Side-chain changes in a minibinder for the Klausavirus tail assembly chaperone

The binder covers a patch of helices and adjoining loops on the tail assembly chaperone from Klausavirus, including an extended stretch near the target's C-terminus. The structures here are models, so read every effect on binding as a prediction rather than a measurement.

The target sequence, possibly a single domain, is: MTETTETTYGTIPAAPVAADAPAPAFYTPQHTEPEDREETPLDALRAEAKKSLERFVTWKVDGRDGWAATFSTIIEPEDVKRYQKNAQGKRKNVQDADQIVAAGQPLVENNRAILRNGKKVAASDGTDLTFGHNEFQELFGGTGALDAVRAFLGAGQLLSWGGALFEEAGYGAEVEAVDPLKS

The starting binder has 64 residues: SYKYVEYTYILEDENGEEQEFTDTIAVPLSYDPDNISQELILIYKIYKFLKGEYPDYLVDISIN

Backbone model:
């Protein structure tokens, strides 16, 4: 697998900010002096409130040299339920859910860019090309975004990227200890 | 304690011929296969391992 994960915060190349609150402000009564005063813990929290927690990952497409895609890692719990319901469809057993649908839908919805040699590809309309864009679908599938993503990635890589995206979104606690090499 | 989940994978040789294999992986007792996000993460972990073992040959993975 040539899957390479690059994580960015907010905008590329944003780095995480580590904040240490100085102790002296702890014992001072509240004051409203100008910004040249020492930072309080509340001022540090205000600065954090201006930052986006949205993270992005970029993965290289195995089998397509020079191609990659970037995804938001934000998946809300209600969207996970929707993905599971859509994958199950009319099937009686939850375990018969369509894994391609379950993996592909978050990939389509969270894709923010397709990259060639590290540069965003633009669609003909001037917007960033994504898996959900009609132009991508016309190139790779013609019957919808999911078929196009499957053609672009192959089924195995699609399933793997869907699982990786759920893990990046924080849904991996129950499978965290699983490691074939170390069990 | 752990429980075992059976998975199937398909390898393709240079002639395009596919072969199916079956193996098991240990998961925590709390693992819920009815939760699609957990199942997909498990597939990702299996895929990552098998891709390391068979970088040019891995076609597909399924659980069950």
């Amino acid at each position: 697998m040539t899957e390479t994960t690059e994580t960015t915060y907010g905008t590329i190349p944003a780095a995480p900010v580590a904040a240490d609150a100085p102790a002296p402000a702890f014992y001072t009564p509240q004051h409203t002096e100008p910004e040249d005063r020492e930072e309080t813990p509340l001022d540090a929290l205000r600065a954090e409130a201006k930052k986006s927690l949205e993270r992005f990952v970029t993965w290289k497409v195995d089998g397509r040299d020079g191609w990659a895609a970037t995804f938001s890692t934000i998946i809300e719990p209600e969207d996970v339920k929707r993905y599971q319901k859509n994958a199950q469809g009319k099937r009686k057993n939850v375990q018969d859910a369509d894994q391609i649908v379950a993996a592909g839908q978050p990939l389509v919805e969270n894709n923010r860019a397709i990259l060639r040699n590290g540069k965003k590809v633009a669609a003909s309309d001037g917007t960033d090309l994504t898996f959900g864009h009609n132009e991508f679908q016309e190139l790779f599938g013609g019957t919808g975004a999911l078929d196009a993503v499957r053609a672009f990635l192959g089924a195995g890589q699609l399933l793997s990227w869907g699982g990786a995206l759920f893990e990046e979104a924080g849904y991996g606690a129950e499978v965290e200890a699983v490691d074939p090499l170390k069990s | 304690s752990y429980k075992y989940v059976e998975y199937t994978y398909i390898l393709e040789d240079e002639n395009g011929e596919e072969q199916e294999f079956t193996d098991t992986i240990a998961v925590p007792l709390s693992y819920d296969p009815d939760n699609i996000s957990q199942e997909l993460i498990l597939i990702y972990k299996i895929y990552k391992f098998l891709k390391g073992e068979y970088p040019d040959y891995l076609v597909d993975i399924s659980i069950n």

Its helix lies across the patch, flanked by loop and strand residues. Each variant carries two binder mutations and is compared with the parent, meaning the best design so far.

Start with P28Q+Y44D. Loop residue P28 rests on target E174, and Y44, in the helix, covers target S160, G163, A164 and E167. The pair may make the binder more potent at binding, and it becomes the parent. Q28 hydrogen-bonds to target E176, while D44 hydrogen-bonds to target S160 and still sits on G163 and A164. Those polar contacts plausibly outweigh placing an acid near target E167.

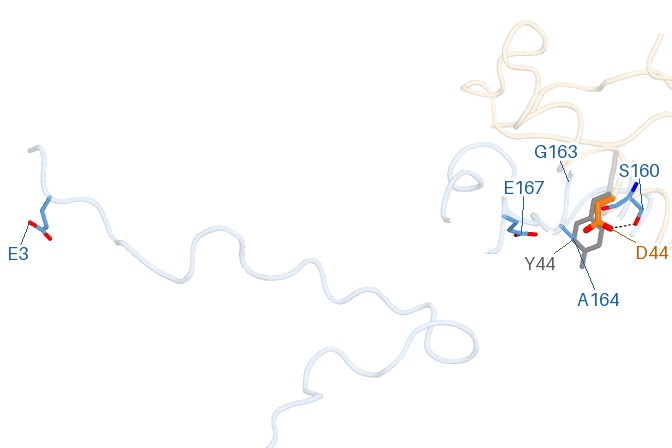
Y44D beside target S160, G163, A164 and E167, with the old side chain gray, the new one orange and target residues blue. These views use one predicted model apiece and draw its polar contacts as dashes; only those that persist from model to model count as bonds in the text.

In D34V+L40R, the loop aspartate being replaced touches target V94 and hydrogen-bonds to Q95 and, through the backbone, Q84. L40 packs against target A102, A103, L159 and F166. Predicted binding drops sharply, and the model finds no reliable pose. A long, charged arginine probably suits that hydrophobic pocket poorly, though losing D34 may also matter.

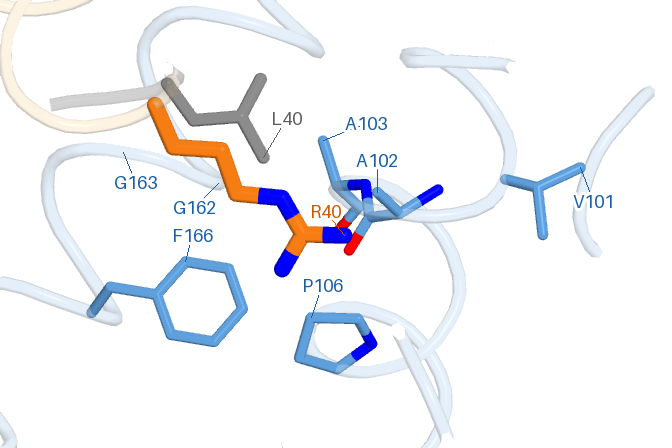
L40R laid onto the parent's pose, near target A102, A103 and F166.

A26P+I36D changes a strand alanine lying on target V178 and a helix isoleucine on target Q84 and A102. The models have it binding far worse. Those packing partners remain, but position 36 loses its backbone hydrogen bond to Q84. Partly burying an aspartate could be costly, as could putting proline in a strand.

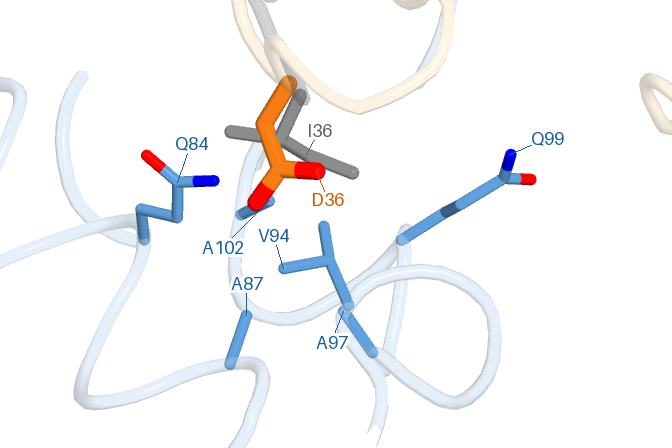
I36D among target Q84, A97, Q99 and A102.

L40P+D60S replaces the pocket leucine and a strand aspartate that hydrogen-bonds to the backbone of target G156. It may leave the binder far less potent than the parent. No dependable pose emerges. Proline likely both distorts the helix and underfills the pocket, so the effect of serine is unreadable.

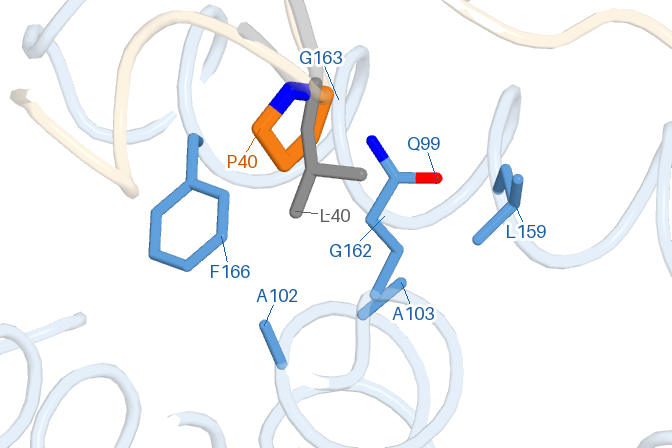
L40P laid onto the parent's pose, near target A102, A103, L159 and F166.

With Y2W+I36V, the starting contacts are Y2 on target V178 and I36 on target Q84 and A102. In this binder, the combination is predicted to reduce binding. W2 adds contact with target E176, and new backbone hydrogen bonds reach target E176 and G156, but V36 loses A102. Lost packing might contribute, although the contacts alone don't explain the decline.

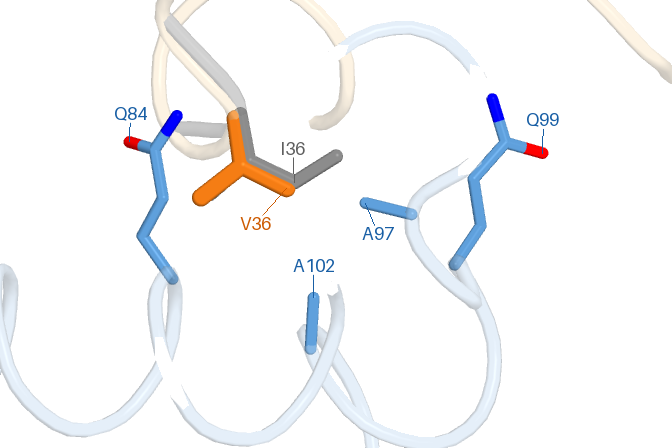
I36V beside target Q84 and A102.

Q28P+D44L swaps out the residues that hydrogen-bond to target E176 and S160. Expect much weaker binding, with no trustworthy pose. Neither replacement can form those side-chain bonds, which may outweigh the relief of removing an acid near target E167.

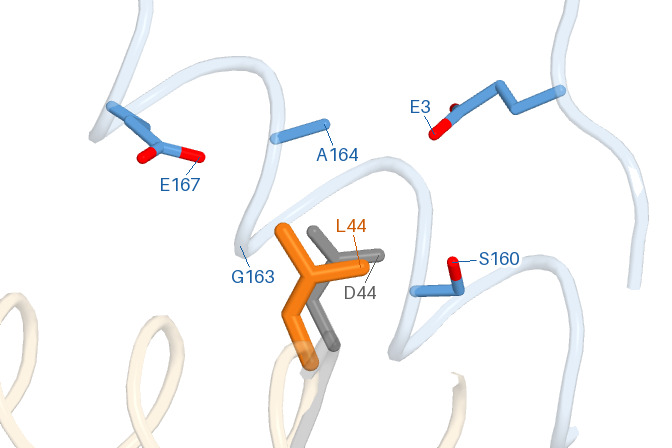
D44L near target S160, G163, A164 and E167.

D34Y+K45Y revisits the aspartate at target Q84, V94 and Q95, along with a helix lysine that salt-bridges to target E167 and touches V175. It may render the binder less potent. Y34 keeps the backbone bond to Q84 but only packs against V94 and Q95, and Y45 shifts to target A177. Aromatic packing seems a poor exchange for a hydrogen bond and a charge pair.

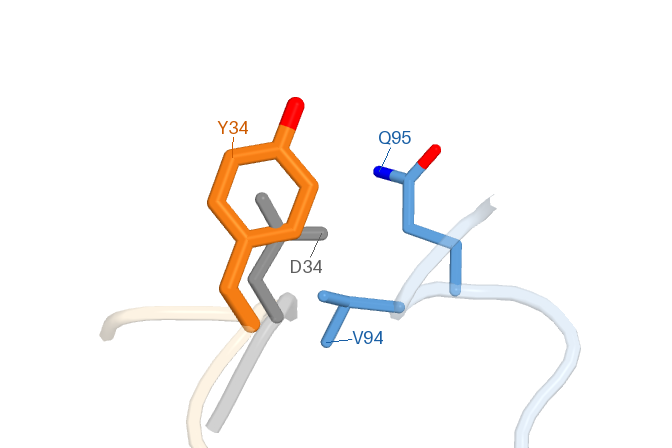
D34Y beside target V94 and Q95.

Q38R+L42F alters helix residues facing the target's C-terminal stretch, Q38 against E174 and V175, and L42 against V175. Modeled binding falls steeply, and the binder cannot be placed with confidence. The bulkier side chains might crowd this stretch, but that is a guess.

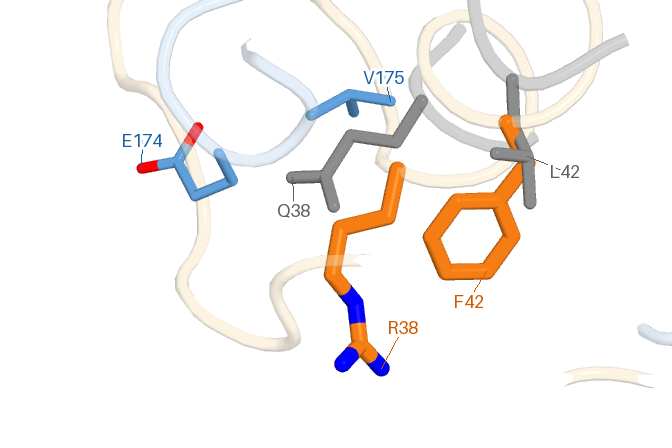
Q38R+L42F laid onto the parent's pose, beside target E174 and V175.

For Y31H+Y47E, loop residue Y31 leans on target V175, and Y47, in the helix, lies over target G156, Q157 and S160. The prediction is a far worse binder with no settled pose. Glutamate would replace a broad ring with a charge over a flat helical surface, and histidine offers valine less hydrophobic contact. Either could be responsible.

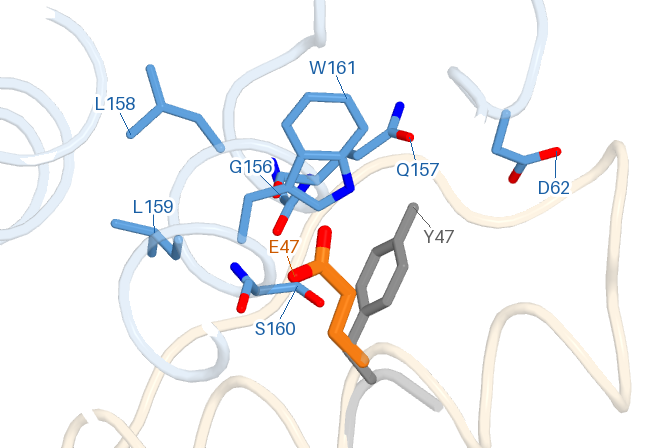
Y47E laid onto the parent's pose, near target G156, Q157 and S160.

Q28P+I41L involves the glutamine bonded to target E176 and a helix isoleucine nestled among target G163, F166, E167, Y171 and V175. This may make the binder much less potent. P28 touches target V178, and L41 trades target Y171 for G172. Binder Y31 and L42 lose target V175, and the K45 salt bridge disappears, suggesting a shifted C-terminal stretch. Both variants restoring P28 fare badly, but neither isolates it.

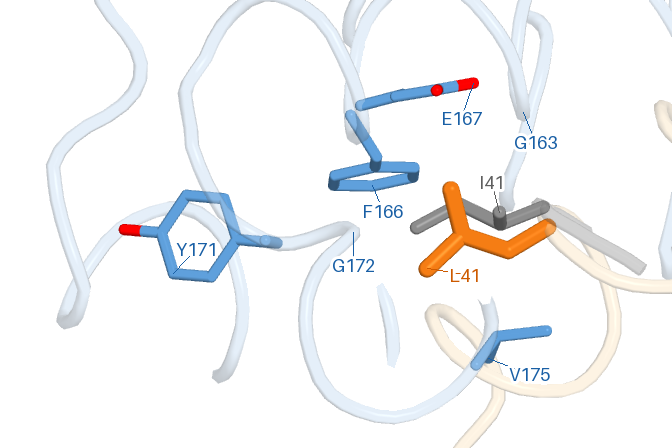
I41L among target F166, E167, Y171, G172 and V175.

In A26S+E39A, the alanine sits on target V178 and the helix glutamate hydrogen-bonds to target Q99. Together the mutations greatly reduce predicted binding. S26 makes a backbone hydrogen bond with V178 and binder S30 bonds to target E174, but A39 has no lasting contact and binder Q38 loses E174. Truncating position 39 might hurt, though the contacts hardly explain so large a drop.

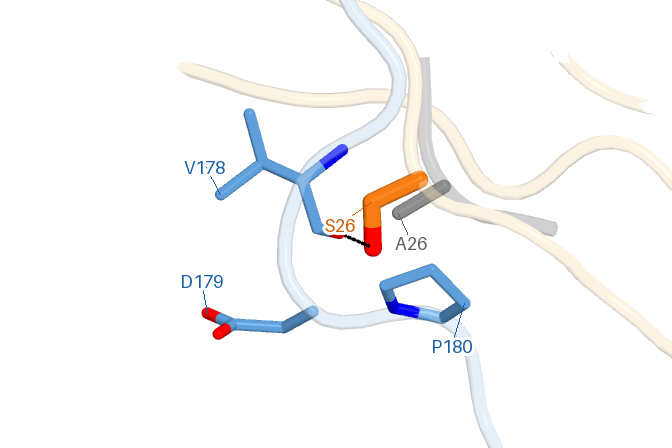
A26S beside target V178, D179 and P180.

S37I+E39R changes that same glutamate at target Q99 and a helix serine touching target F166. It is modeled to bind better and becomes the parent. I37 spans target V80, Q84 and F166, while R39 rests against target Q95. Binder N35 now hydrogen-bonds to Q84, and I36 gains target A97 and Q99, although the backbone bonds to Q84 and the contact of Y31 with target V175 are lost. Isoleucine plausibly fills hydrophobic space that serine leaves open, but arginine may share the credit.

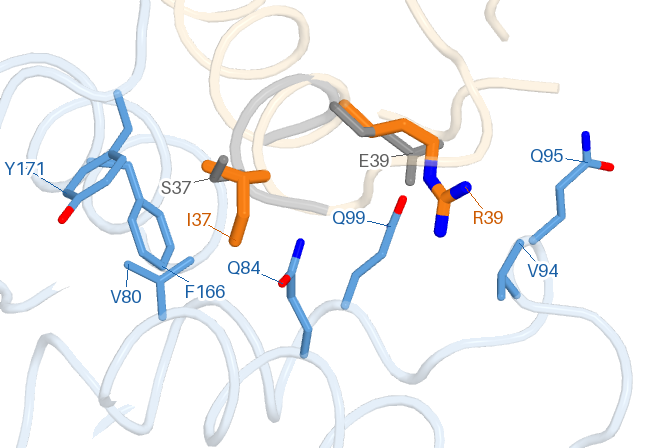
S37I+E39R near target V80, Q84, Q95, Q99 and F166.

Q28Y+L42S comes next. In this parent, Q28 lies against target E176, and L42 only grazes target V175 and A177. The variant may be far less potent at binding. Both new residues make only glancing contact, and across the interface binder N35 loses its bond to target Q84. A smaller residue at 42 might loosen the binder's own packing, but the cause is unclear.

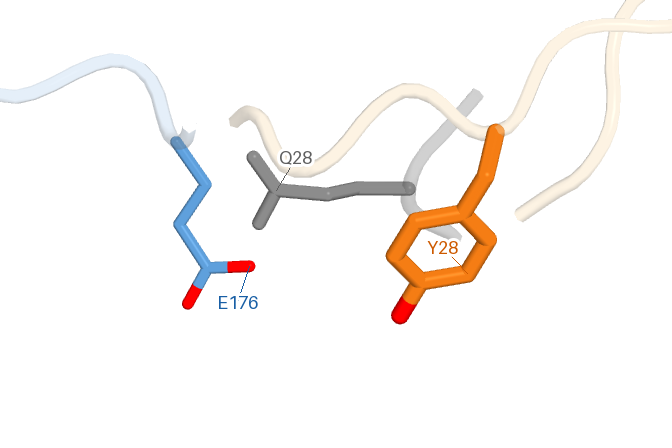
Q28Y beside target E176, with the parent laid onto the variant's pose.

Y31H+D44E replaces a tyrosine now just brushing target E174 and V175, and the aspartate bonded to target S160. Computed binding is much reduced. H31 makes no steady contact. E44 keeps the packing but loses the hydrogen bond, and it remains near target E167, so it may bear the repulsion without the compensation. However, Y31H appears in an earlier large loss too.

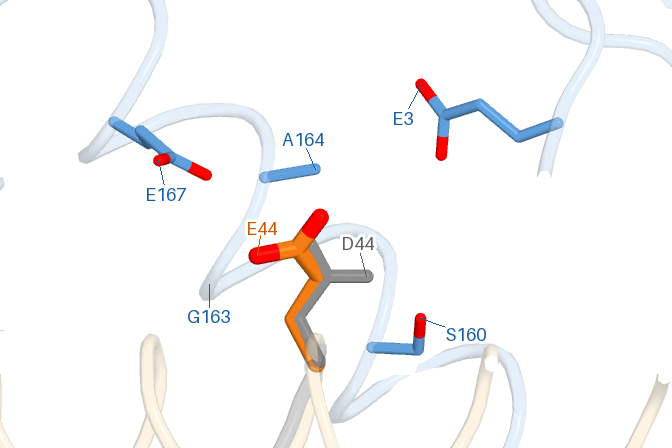
D44E near target S160, G163, A164 and E167.

F49E+I61V changes a helix phenylalanine on target P180 and a strand isoleucine that skims target L159. The predicted result is better binding, and this becomes the parent. E49 has no persistent target contact, and V61 still only skims L159. Binder Y31 and L42 settle onto target V175, while R39 loosens from target Q95 and I43 from L159. The C-terminal stretch may seat better, but the mutated residues' own contacts don't explain the gain.

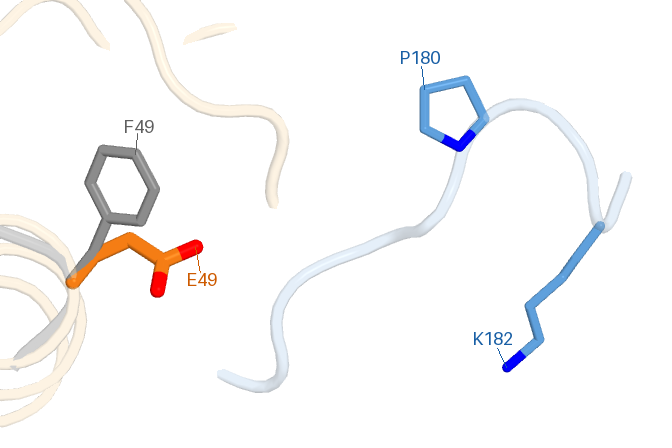
F49E near target P180 and K182.

For Y31F+I36T, the parent has Y31 on target V175 and I36 against target Q84, A97, Q99 and A102. It may be about equally potent, so the parent stays. F31 retains V175, suggesting the hydroxyl is dispensable. T36 touches its neighbors only lightly, while binder L40 picks up Q99. This differs from the losses with aspartate or valine at 36, but those came with other mutations and an earlier parent.

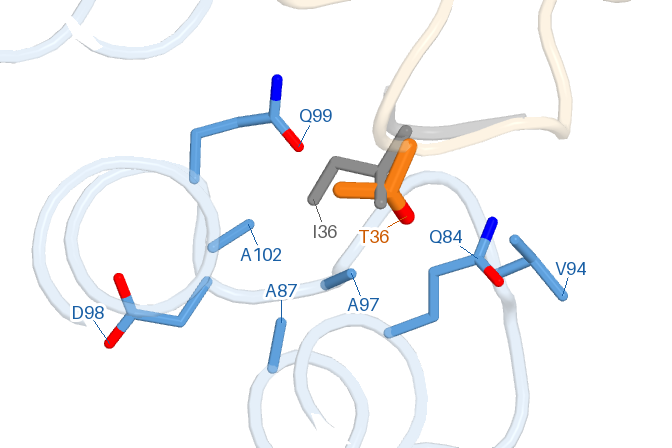
I36T among target Q84, A97, Q99 and A102.

R39E+L40S takes an arginine loosely touching target V94, Q95, A97 and Q99, together with the leucine on target A102, A103, L159 and F166. In this binder, the pair is expected to cut binding heavily. E39 packs against Q99. S40 hydrogen-bonds to Q99 and keeps F166, but gives up the rest of the pocket. Lost hydrophobic filling is the likely cost, consistent with the arginine and proline variants there.

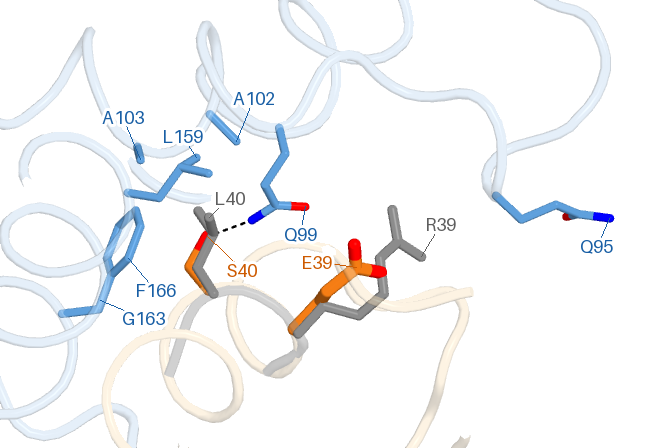
R39E+L40S near target Q99, A102, A103, L159 and F166.

Q38N+K45H changes the glutamine on target V175 and the lysine paired with target E167. The models have it binding worse, and the parent stands. N38 adds a hydrogen bond to target E174, but H45 only hydrogen-bonds to E167 and loses V175. Histidine is shorter and mostly neutral, so, as with tyrosine, the missing salt bridge is a reasonable explanation.

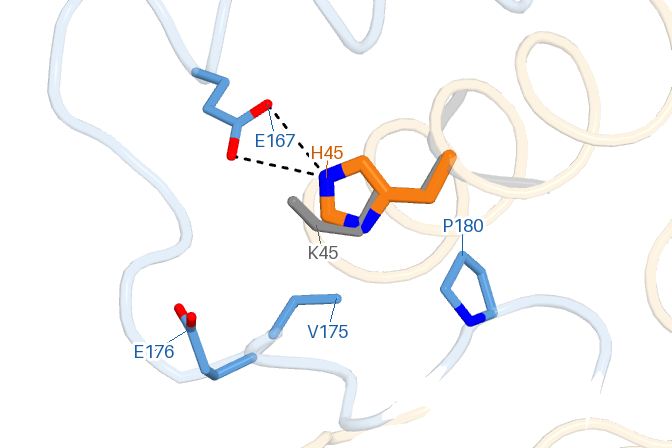
K45H near target E167 and V175.

The best design overall carries P28Q+S37I+E39R+Y44D+F49E+I61V. It is predicted to bind far better than the starting binder, and its modeled interface is a confident one.

Its sequence is: SYKYVEYTYILEDENGEEQEFTDTIAVQLSYDPDNIIQRLILIDKIYKELKGEYPDYLVDVSIN

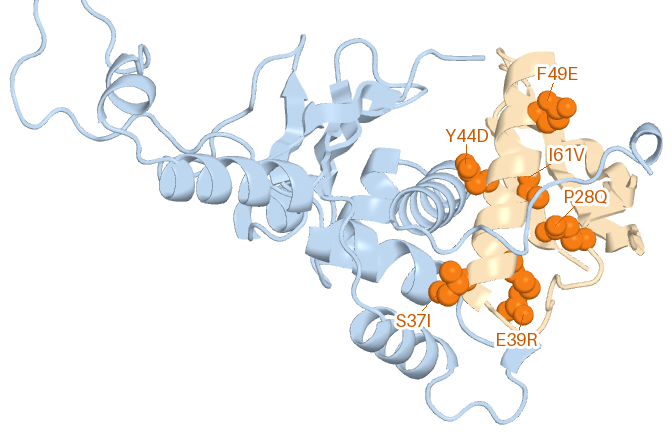
The final complex, with the target pale blue, the binder pale orange and side chains that differ from the start as orange spheres.

Since the mutations come in pairs, preferences at single positions are inferences. The predictions favor a hydrophobic helix face, with binder I37, L40 and I41 gathered around target F166, L40 filling the pocket at target A102, A103 and L159, and Y47 covering target G156 to S160. Along the target's C-terminal stretch, they favor a tyrosine or phenylalanine at binder position 31, with Q38 and L42, against V175, plus binder A26 and Y2 at V178. Glutamine is the best-supported choice at 28, although it has no steady contact in the final model.

Around that core, the models favor specific polar pairs: binder D44 with target S160, K45 with E167, D34 with Q95, N35 with Q84 and D60 with the G156 backbone. The binder's K51 also pairs with target D62, though it is never varied. Binder position 36 appears to accept isoleucine or threonine, and 49 needs no aromatic ring. The changes to avoid, on these predictions, are charged or small polar residues at 40, proline in the helix, a neutral residue at 45, histidine at 31, and any residue at 44 that cannot hydrogen-bond to target S160.